Researcher: The target is a DUF3168 domain-containing protein from Tsukamurella.

Target sequence: MTVRVQVDPMPAMRDWLRANMPAAGWVRATLPTDWTPKAAAGVILSDDGGPAEYPIRTTHTVRITAWGGDKTTVRDLAAEAAGRLVDGRPPGIVHTSKRASAVLDARDQGTGAYLASVLITSQARMKDL

Starting minibinder: DQELLKQLSKISYEEMKEFIRKFAKLSKKYGGNNKKIFEILAKELGPEFKELFDFLKENGISIVKVDPEKQEITFKRKNGSKLIVSASEN

In silico complex, binder last:
């Protein structure tokens, strides 16, 4: 009997999306330092959490947030990121639900930044210790 | 902004649509008084809305208007700057 432990899937998911989504200027956990709406548009992937089912998997609500200089750009980036992650198989991901959330978009009047956000649900494999 | 988006993303499109509709109606009656409107809606809507309202209060964020036709919510931050958020069905 081997001990099974959770694996943080977010680095692998970000690396995979970065490699498979050339339209995104960057894929990160946080906004680039000193980012402005005139800088390259990109995507943040965040782990909003979920239950663990030992010894098999963890379930993660993954929040996709696109940042950019206009509404169309961010909506397109968020939609593409969701579609690629739903259809793809990042290392360590067993399954991603075909059901995604509604798209939320936002405009920050102070900075001029546009954002678009979508949730997907991914199940990640545990590993042997 | 990311924390606000996180709170909003806990709410389904249909729940957001209902919230916007109800907020618009109550705003006509209470003149945009967020405290009164949130007290009423916390009793009528799911727990994720109470969590949202608590977050808004804790951070000095108010809702200054909603637009049911565009499905938009305009938030005003403590510093006076505005964030306009809209929801779309996938």
């Amino acid at each position: 009997m081997t001990v099974r432990v959770q694996v943080d899937p977010m680095p692998a998911m970000r690396d995979w999306l970065r490699a498979n989504m050339p339209a995104a200027g960057w894929v990160r956990a946080t906004l680039p330092t000193d980012w402005t709406p005139k800088a390259a548009a990109g995507v943040i992937l965040s782990d909003d959490g979920g239950p663990a089912e030992y010894p098999i998997r963890t379930t993660h609500t993954v929040r996709i947030t696109a940042w950019g200089g206009d509404k169309t750009t961010v909506r397109d980036l968020a939609a593409e990121a969701a579609g690629r992650l739903v259809d793809g198989r990042p290392p360590g991901i067993v399954h991603t639900s075909k059901r995604a959330s509604a798209v939320l978009d936002a405009r920050d009047q102070g900075t001029g930044a546009y954002l678009a956000s979508v949730l997907i649900t991914s199940q990640a494999r545990m590993k042997d210790l | 902004d990311q924390e606000l988006l996180k709170q909003l993303s806990k709410i389904s499109y249909e729940e957001m649509k209902e919230f916007i509709r109800k907020f618009a109606k109550l705003s006509k009656k209470y003149g945009g008084n967020n405290k009164k409107i949130f007290e009423i809606l916390a009793k009528e809507l799911g727990p994720e809305f109470k969590e949202l309202f608590d977050f808004l209060k804790e951070n000095g964020i108010s809702i200054v208007k909603v637009d049911p036709e565009k499905q938009e919510i305009t938030f005003k931050r403590k510093n006076g700057s505005k964030l306009i958020v809209s929801a779309s069905e996938n």

Modeller: None of these binders has been made or tested, so every structure and binding effect is a prediction.

Researcher: What does Q2M+R77Y+V85I do to the starting binder?

Modeller: It is predicted to weaken binding. Originally, Q2 in helix 1 rests against target W67, R77 in strand 2 forms a salt bridge with target D108, and V85 in strand 3 touches target A106. Tyrosine cannot keep that charge pairing, a possible cost, but the variant has no reliable pose to show which substitution matters.

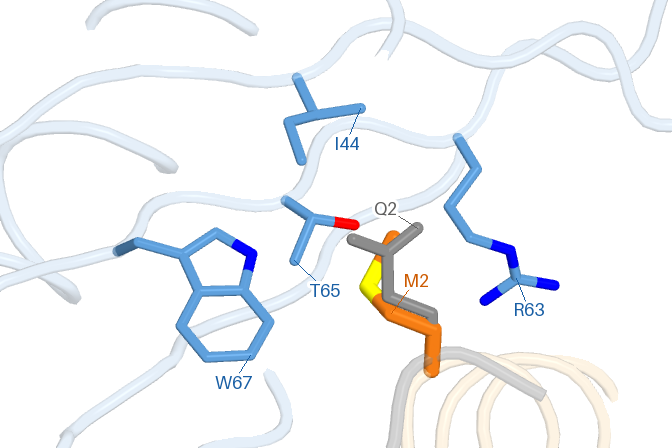
Q2M near target I44, R63, T65 and W67, with the old side chain gray, the new one orange and target residues blue. These views use one predicted model apiece and draw its polar contacts as dashes; the text follows the consensus of the predictions, so the two can differ.

Researcher: And V85I alone?

Modeller: Predicted binding is about the same, so the start remains the running best. Isoleucine, also branched and nonpolar, meets target A106 as valine does. This points toward Q2M or R77Y as the source of the previous loss.

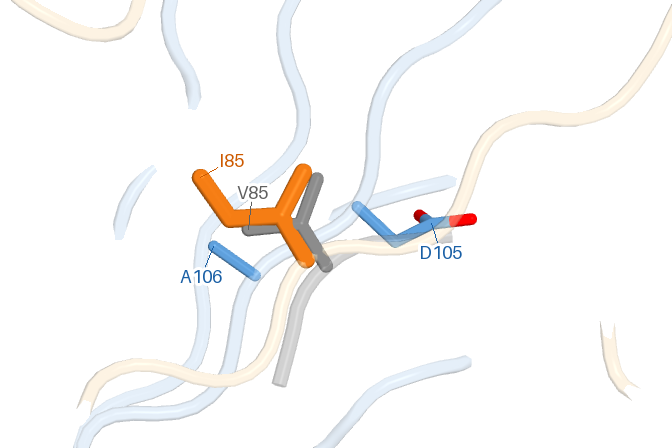
V85I beside target D105 and A106.

Researcher: How does S9W+L83Q+N90M fare?

Modeller: It scores far below the start. Before the change, S9 in helix 1 touches target L119, L83 in strand 3 lies against target A106 and D108, and the terminal N90 hydrogen-bonds to the target backbone at A100 and S101. Tryptophan may be too bulky, or glutamine too polar, but the variant cannot be placed with confidence.

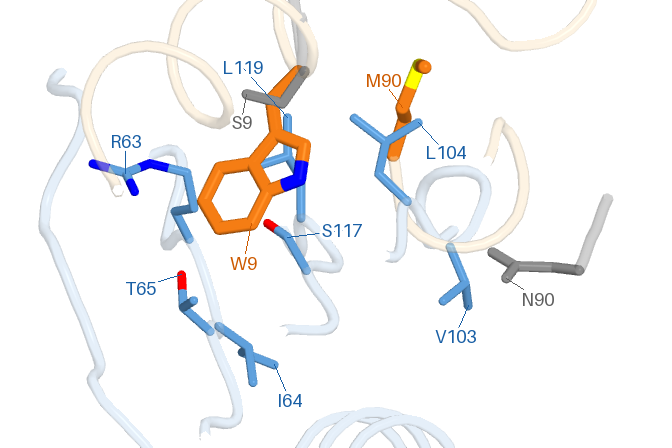
N90M and S9W, laid onto the earlier design's pose, with target R63, V103, L104, S117 and L119.

Researcher: What about L5I+L83S+E89L?

Modeller: The modelled interaction gets weaker. In the start, L5 in helix 1 contacts target L115, while loop residue E89 has no steady partner. Serine would remove most of L83's nonpolar surface, a plausible cost, though the new binding arrangement is uncertain.

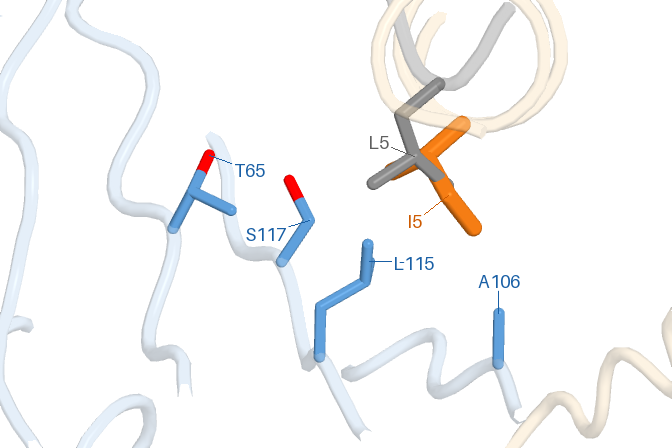
L5I near target T65, A106, L115 and S117.

Researcher: What happens with S9H?

Modeller: Predicted binding is much stronger, and this becomes the running best. Where serine touches only target L119, histidine also reaches target R63, L104, S117 and V118, and hydrogen-bonds to S117. Its ring seems to fill a partly polar site that serine leaves mostly empty. Nearby, binder L5 shifts from target L115 to L104, and binder D1 meets target W67.

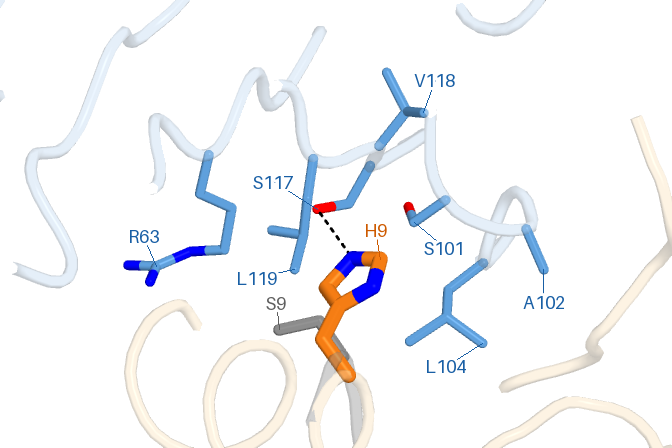
S9H among target R63, L104, S117, V118 and L119.

Researcher: With H9 in place, what does D1G+L5V+S88Q do?

Modeller: It scores level with the running best and is not kept. Glycine gives up target W67, and the shorter valine only grazes target L104. Q88 in strand 3 keeps the backbone hydrogen bond to target V103 and leans on target R75, so gains and losses may cancel.

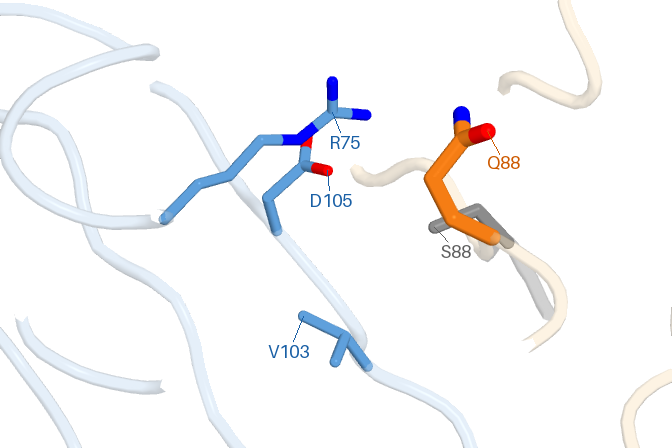
S88Q beside target R75, V103 and D105.

Researcher: And E39D?

Modeller: The modelled interaction is essentially unchanged, and E39 stays. Neither acidic side chain at this helix 3 position makes steady contact with the target, which probably explains the indifference.

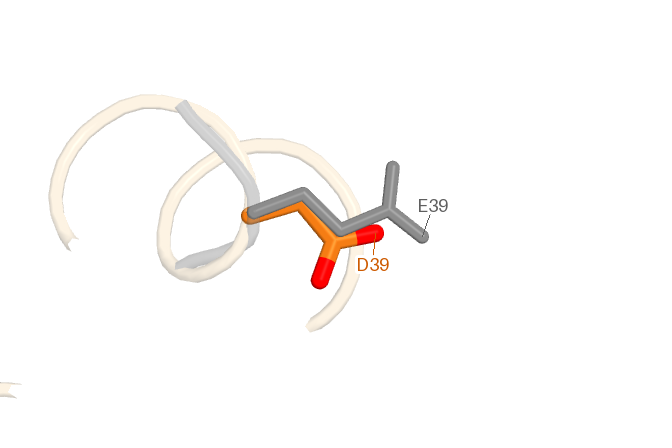
E39D, with no target residue close enough to be drawn.

Researcher: What comes of D1S+H9L+V85A?

Modeller: Predicted binding is weaker. L9 sits against target T65 and L115 instead of the histidine's site, and its side chain cannot hydrogen-bond to target S117. S1 loses target W67, while A85, like valine in the running best, only brushes the target. Losing histidine is the likeliest cause, though it is not isolated.

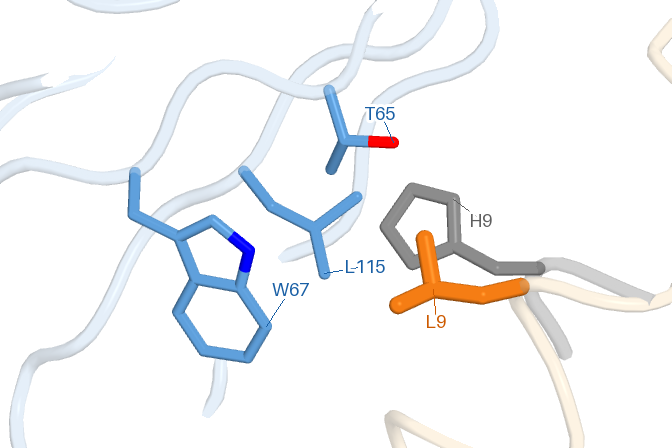
H9L, with the old binder laid onto the new pose, near target T65, W67 and L115.

Researcher: How about V85H?

Modeller: It is predicted to weaken binding sharply. H85 gains contact with target L104 and a hydrogen bond to the backbone of target D105. However, binder L5 loses target L104, H9 loses target R63, and D1 loses target W67. The ring may displace helix 1, so a residue can add contacts of its own at its neighbours' expense.

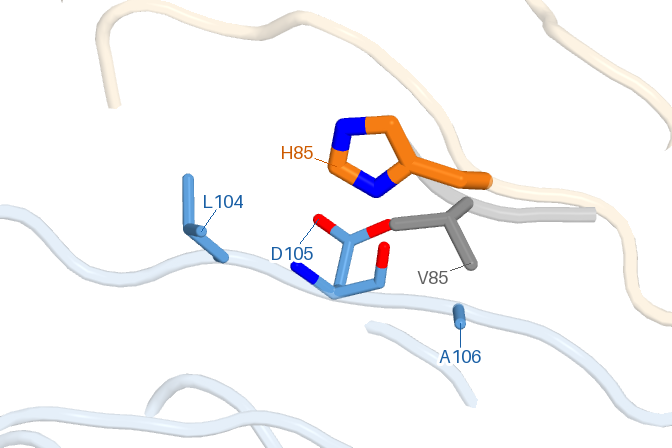
V85H beside target L104, D105 and A106.

Researcher: What does D1W+I84L+S86E give?

Modeller: It is far inferior by the score. W1 hydrogen-bonds to target D108, whose salt bridge with binder R77 disappears. In strand 3, L84 keeps isoleucine's contacts, while E86 pairs with target K71 but brings negative charge close to target D105. That repulsion and the lost bridge may outweigh the additions.

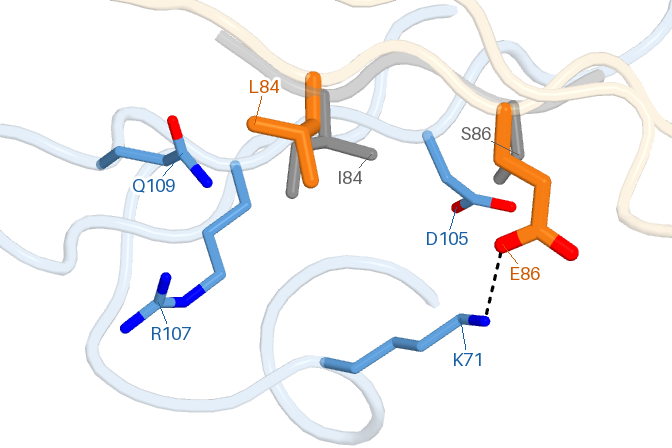
I84L and S86E with target K71, D105, R107 and Q109.

Researcher: And L5K+R77K+N90S?

Modeller: The modelled interaction gets much weaker. No dependable pose emerges, so explanations are tentative. K5 puts a charge where leucine meets the nonpolar target L104. K77 and S90 are shorter than the residues they replace and might miss target D108 and the backbone of target S101, respectively.

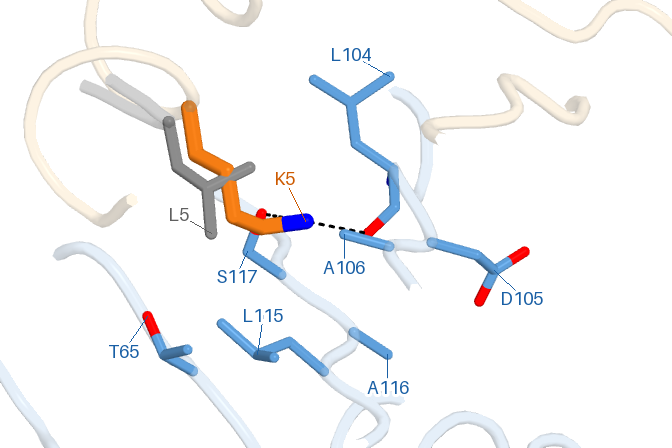
L5K near target L104, A106, L115 and S117.

Researcher: What is the effect of K6L+L83M+I84T?

Modeller: It scores far below the running best. K6 in helix 1 lies against target D48 and R63, which leucine hardly reaches. M83 keeps target A106 but loses D108, and T84 keeps its backbone bond to target R107 but loses contact with Q109. The combined loss of packing may be responsible.

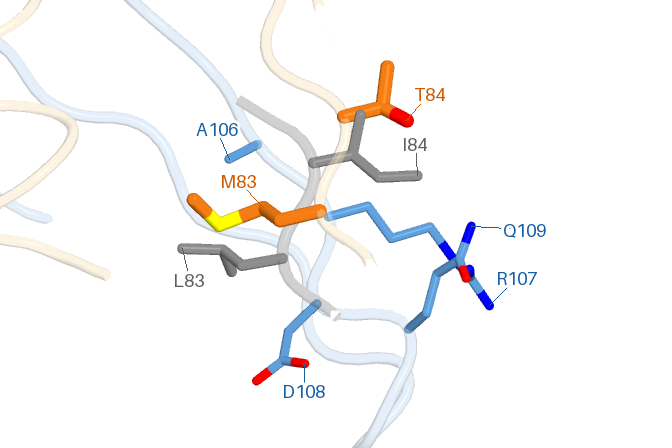
I84T and L83M along target A106, R107, D108 and Q109.

Researcher: How does D1S+Q2D+N59Q compare?

Modeller: It is predicted to strengthen binding, and all three substitutions join H9 in the running best. S1 removes a negative charge near target D108. D2 forms a salt bridge with target R63, where glutamine contacts target I44 and T65. Q59 in helix 4 has no steady partner. Moving the acid from a like charge toward an opposite one probably helps, though no substitution can be credited alone.

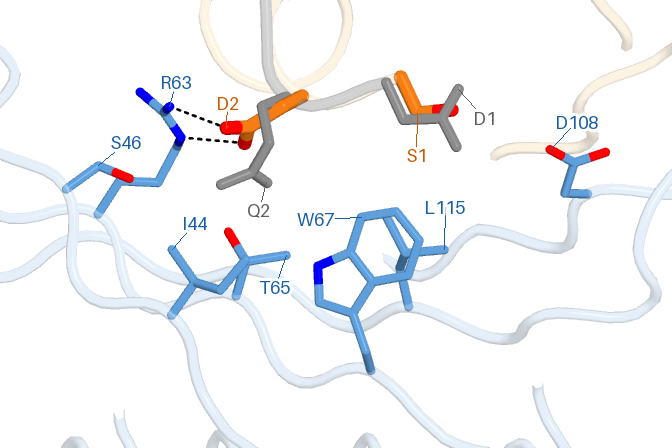
Q2D and D1S with target I44, R63, T65, W67 and D108.

Researcher: What about M16L+A87P+E89P on that design?

Modeller: The modelled interaction gets stronger, so these are carried forward too. L16 in helix 2 grazes target L104, P87 skims target V103 and L104 as alanine does, and P89 lightly touches target A102. Binder S88 gains a hydrogen bond to target D105. These modest changes do not clearly explain the gain, although the prolines might stiffen the end of strand 3 in a suitable shape.

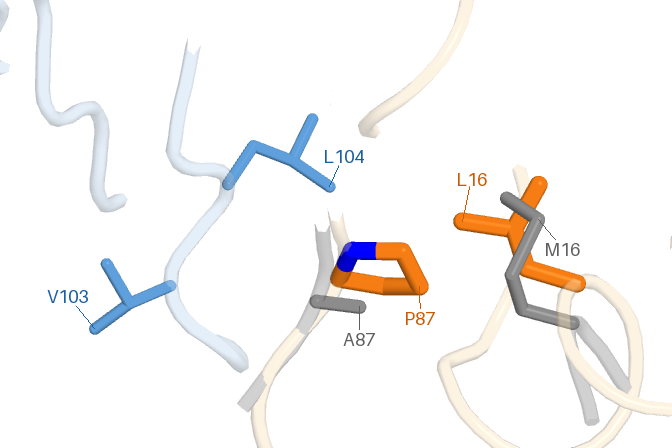
A87P and M16L near target V103 and L104.

Researcher: What does D2Q+H9N+R77Y do?

Modeller: Predicted binding is far weaker. Q2 loses the salt bridge to target R63, and Y77 loses the one to target D108. N9 still hydrogen-bonds to target S117 but no longer contacts target R63 or V118. Lost charge pairing and a less filled site could both contribute.

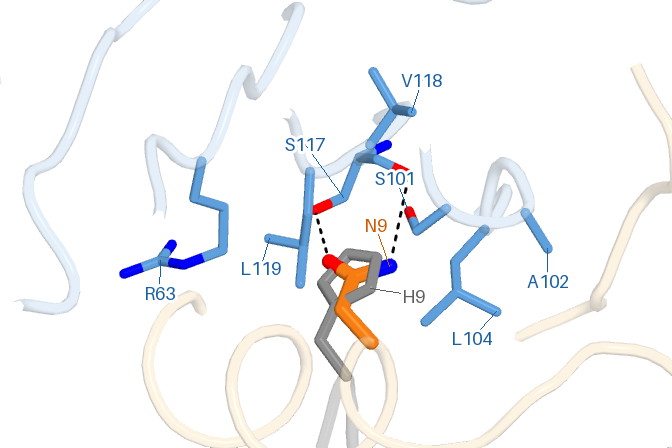
H9N among target R63, L104, S117, V118 and L119.

Researcher: And H9N+Q71N+R77Y?

Modeller: This is also far inferior by the score. N9 again covers less of the histidine's site, Y77 has no lasting target contact, and position 71 in strand 2 has none before or after. D2 is retained here, so suspicion falls on the shared H9N and R77Y, without separating them.

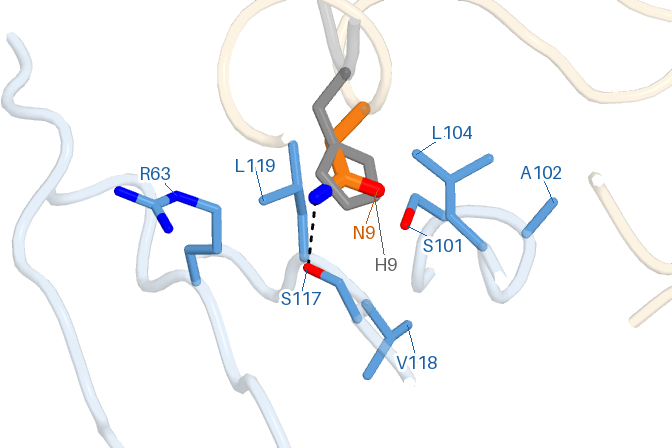
H9N with target R63, S101, A102, L104, S117 and L119.

Researcher: How does L5I+L8Y+P87I fare?

Modeller: It is predicted to weaken binding greatly. I5 contacts target L115 instead of L104, I87 now presses on target L104, and Y8 in helix 1 only skims it, as leucine does. Hydrogen bonds from binder D2, S88 and N90 to target T65, D105 and A100, respectively, disappear. Repacking around target L104 may unsettle both helix and strand.

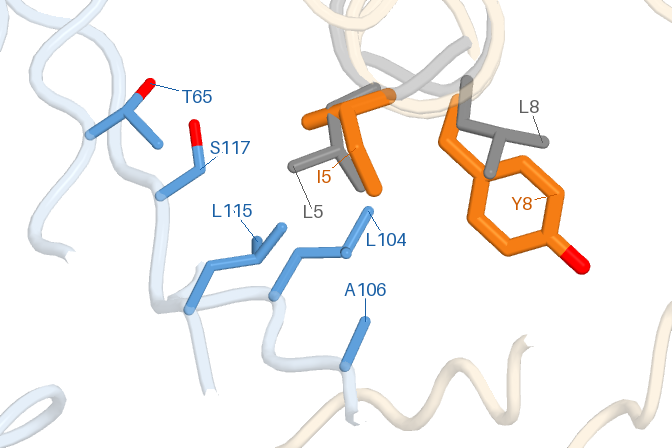
L5I and L8Y near target T65, L104, A106, L115 and S117.

Researcher: Which design is best overall?

Modeller: The one carrying D1S+Q2D+S9H+M16L+N59Q+A87P+E89P. It scores far above the start, and its interface is predicted with confidence.

Final sequence: SDELLKQLHKISYEELKEFIRKFAKLSKKYGGNNKKIFEILAKELGPEFKELFDFLKEQGISIVKVDPEKQEITFKRKNGSKLIVSPSPN

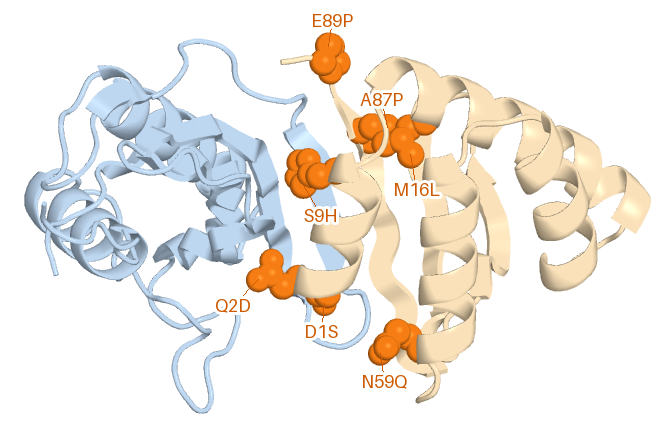
The whole final complex, with the target pale blue, the binder pale orange and side chains that differ from the start as orange spheres.

Researcher: What does this target want from a binder?

Modeller: The predictions favor a paired strand with a helix packed alongside. Binder K82, I84, S86 and S88 make backbone hydrogen bonds with target Q109, R107, D105 and V103, respectively. Nonpolar L83 and I84 add packing, position 85 accepts valine or isoleucine, and the polar N90 bonds to the target backbone. Prolines at 87 and 89 are favored as a group with L16.

On helix 1, the clearest preference is histidine at 9, which fills the site around target L104, S117 and L119 while offering a hydrogen bond. Combined substitutions give less direct support to leucine at 5, lysine at 6, and complementary charges, with D2 facing target R63 and R77 facing target D108.

The predictions argue against histidine at 85. Less certainly, they disfavor tryptophan, leucine or asparagine at 9, tyrosine at 77, polar residues at 5 or 83, and acids beside target D105 or D108. New contacts appear to help only when the main helix and strand contacts survive.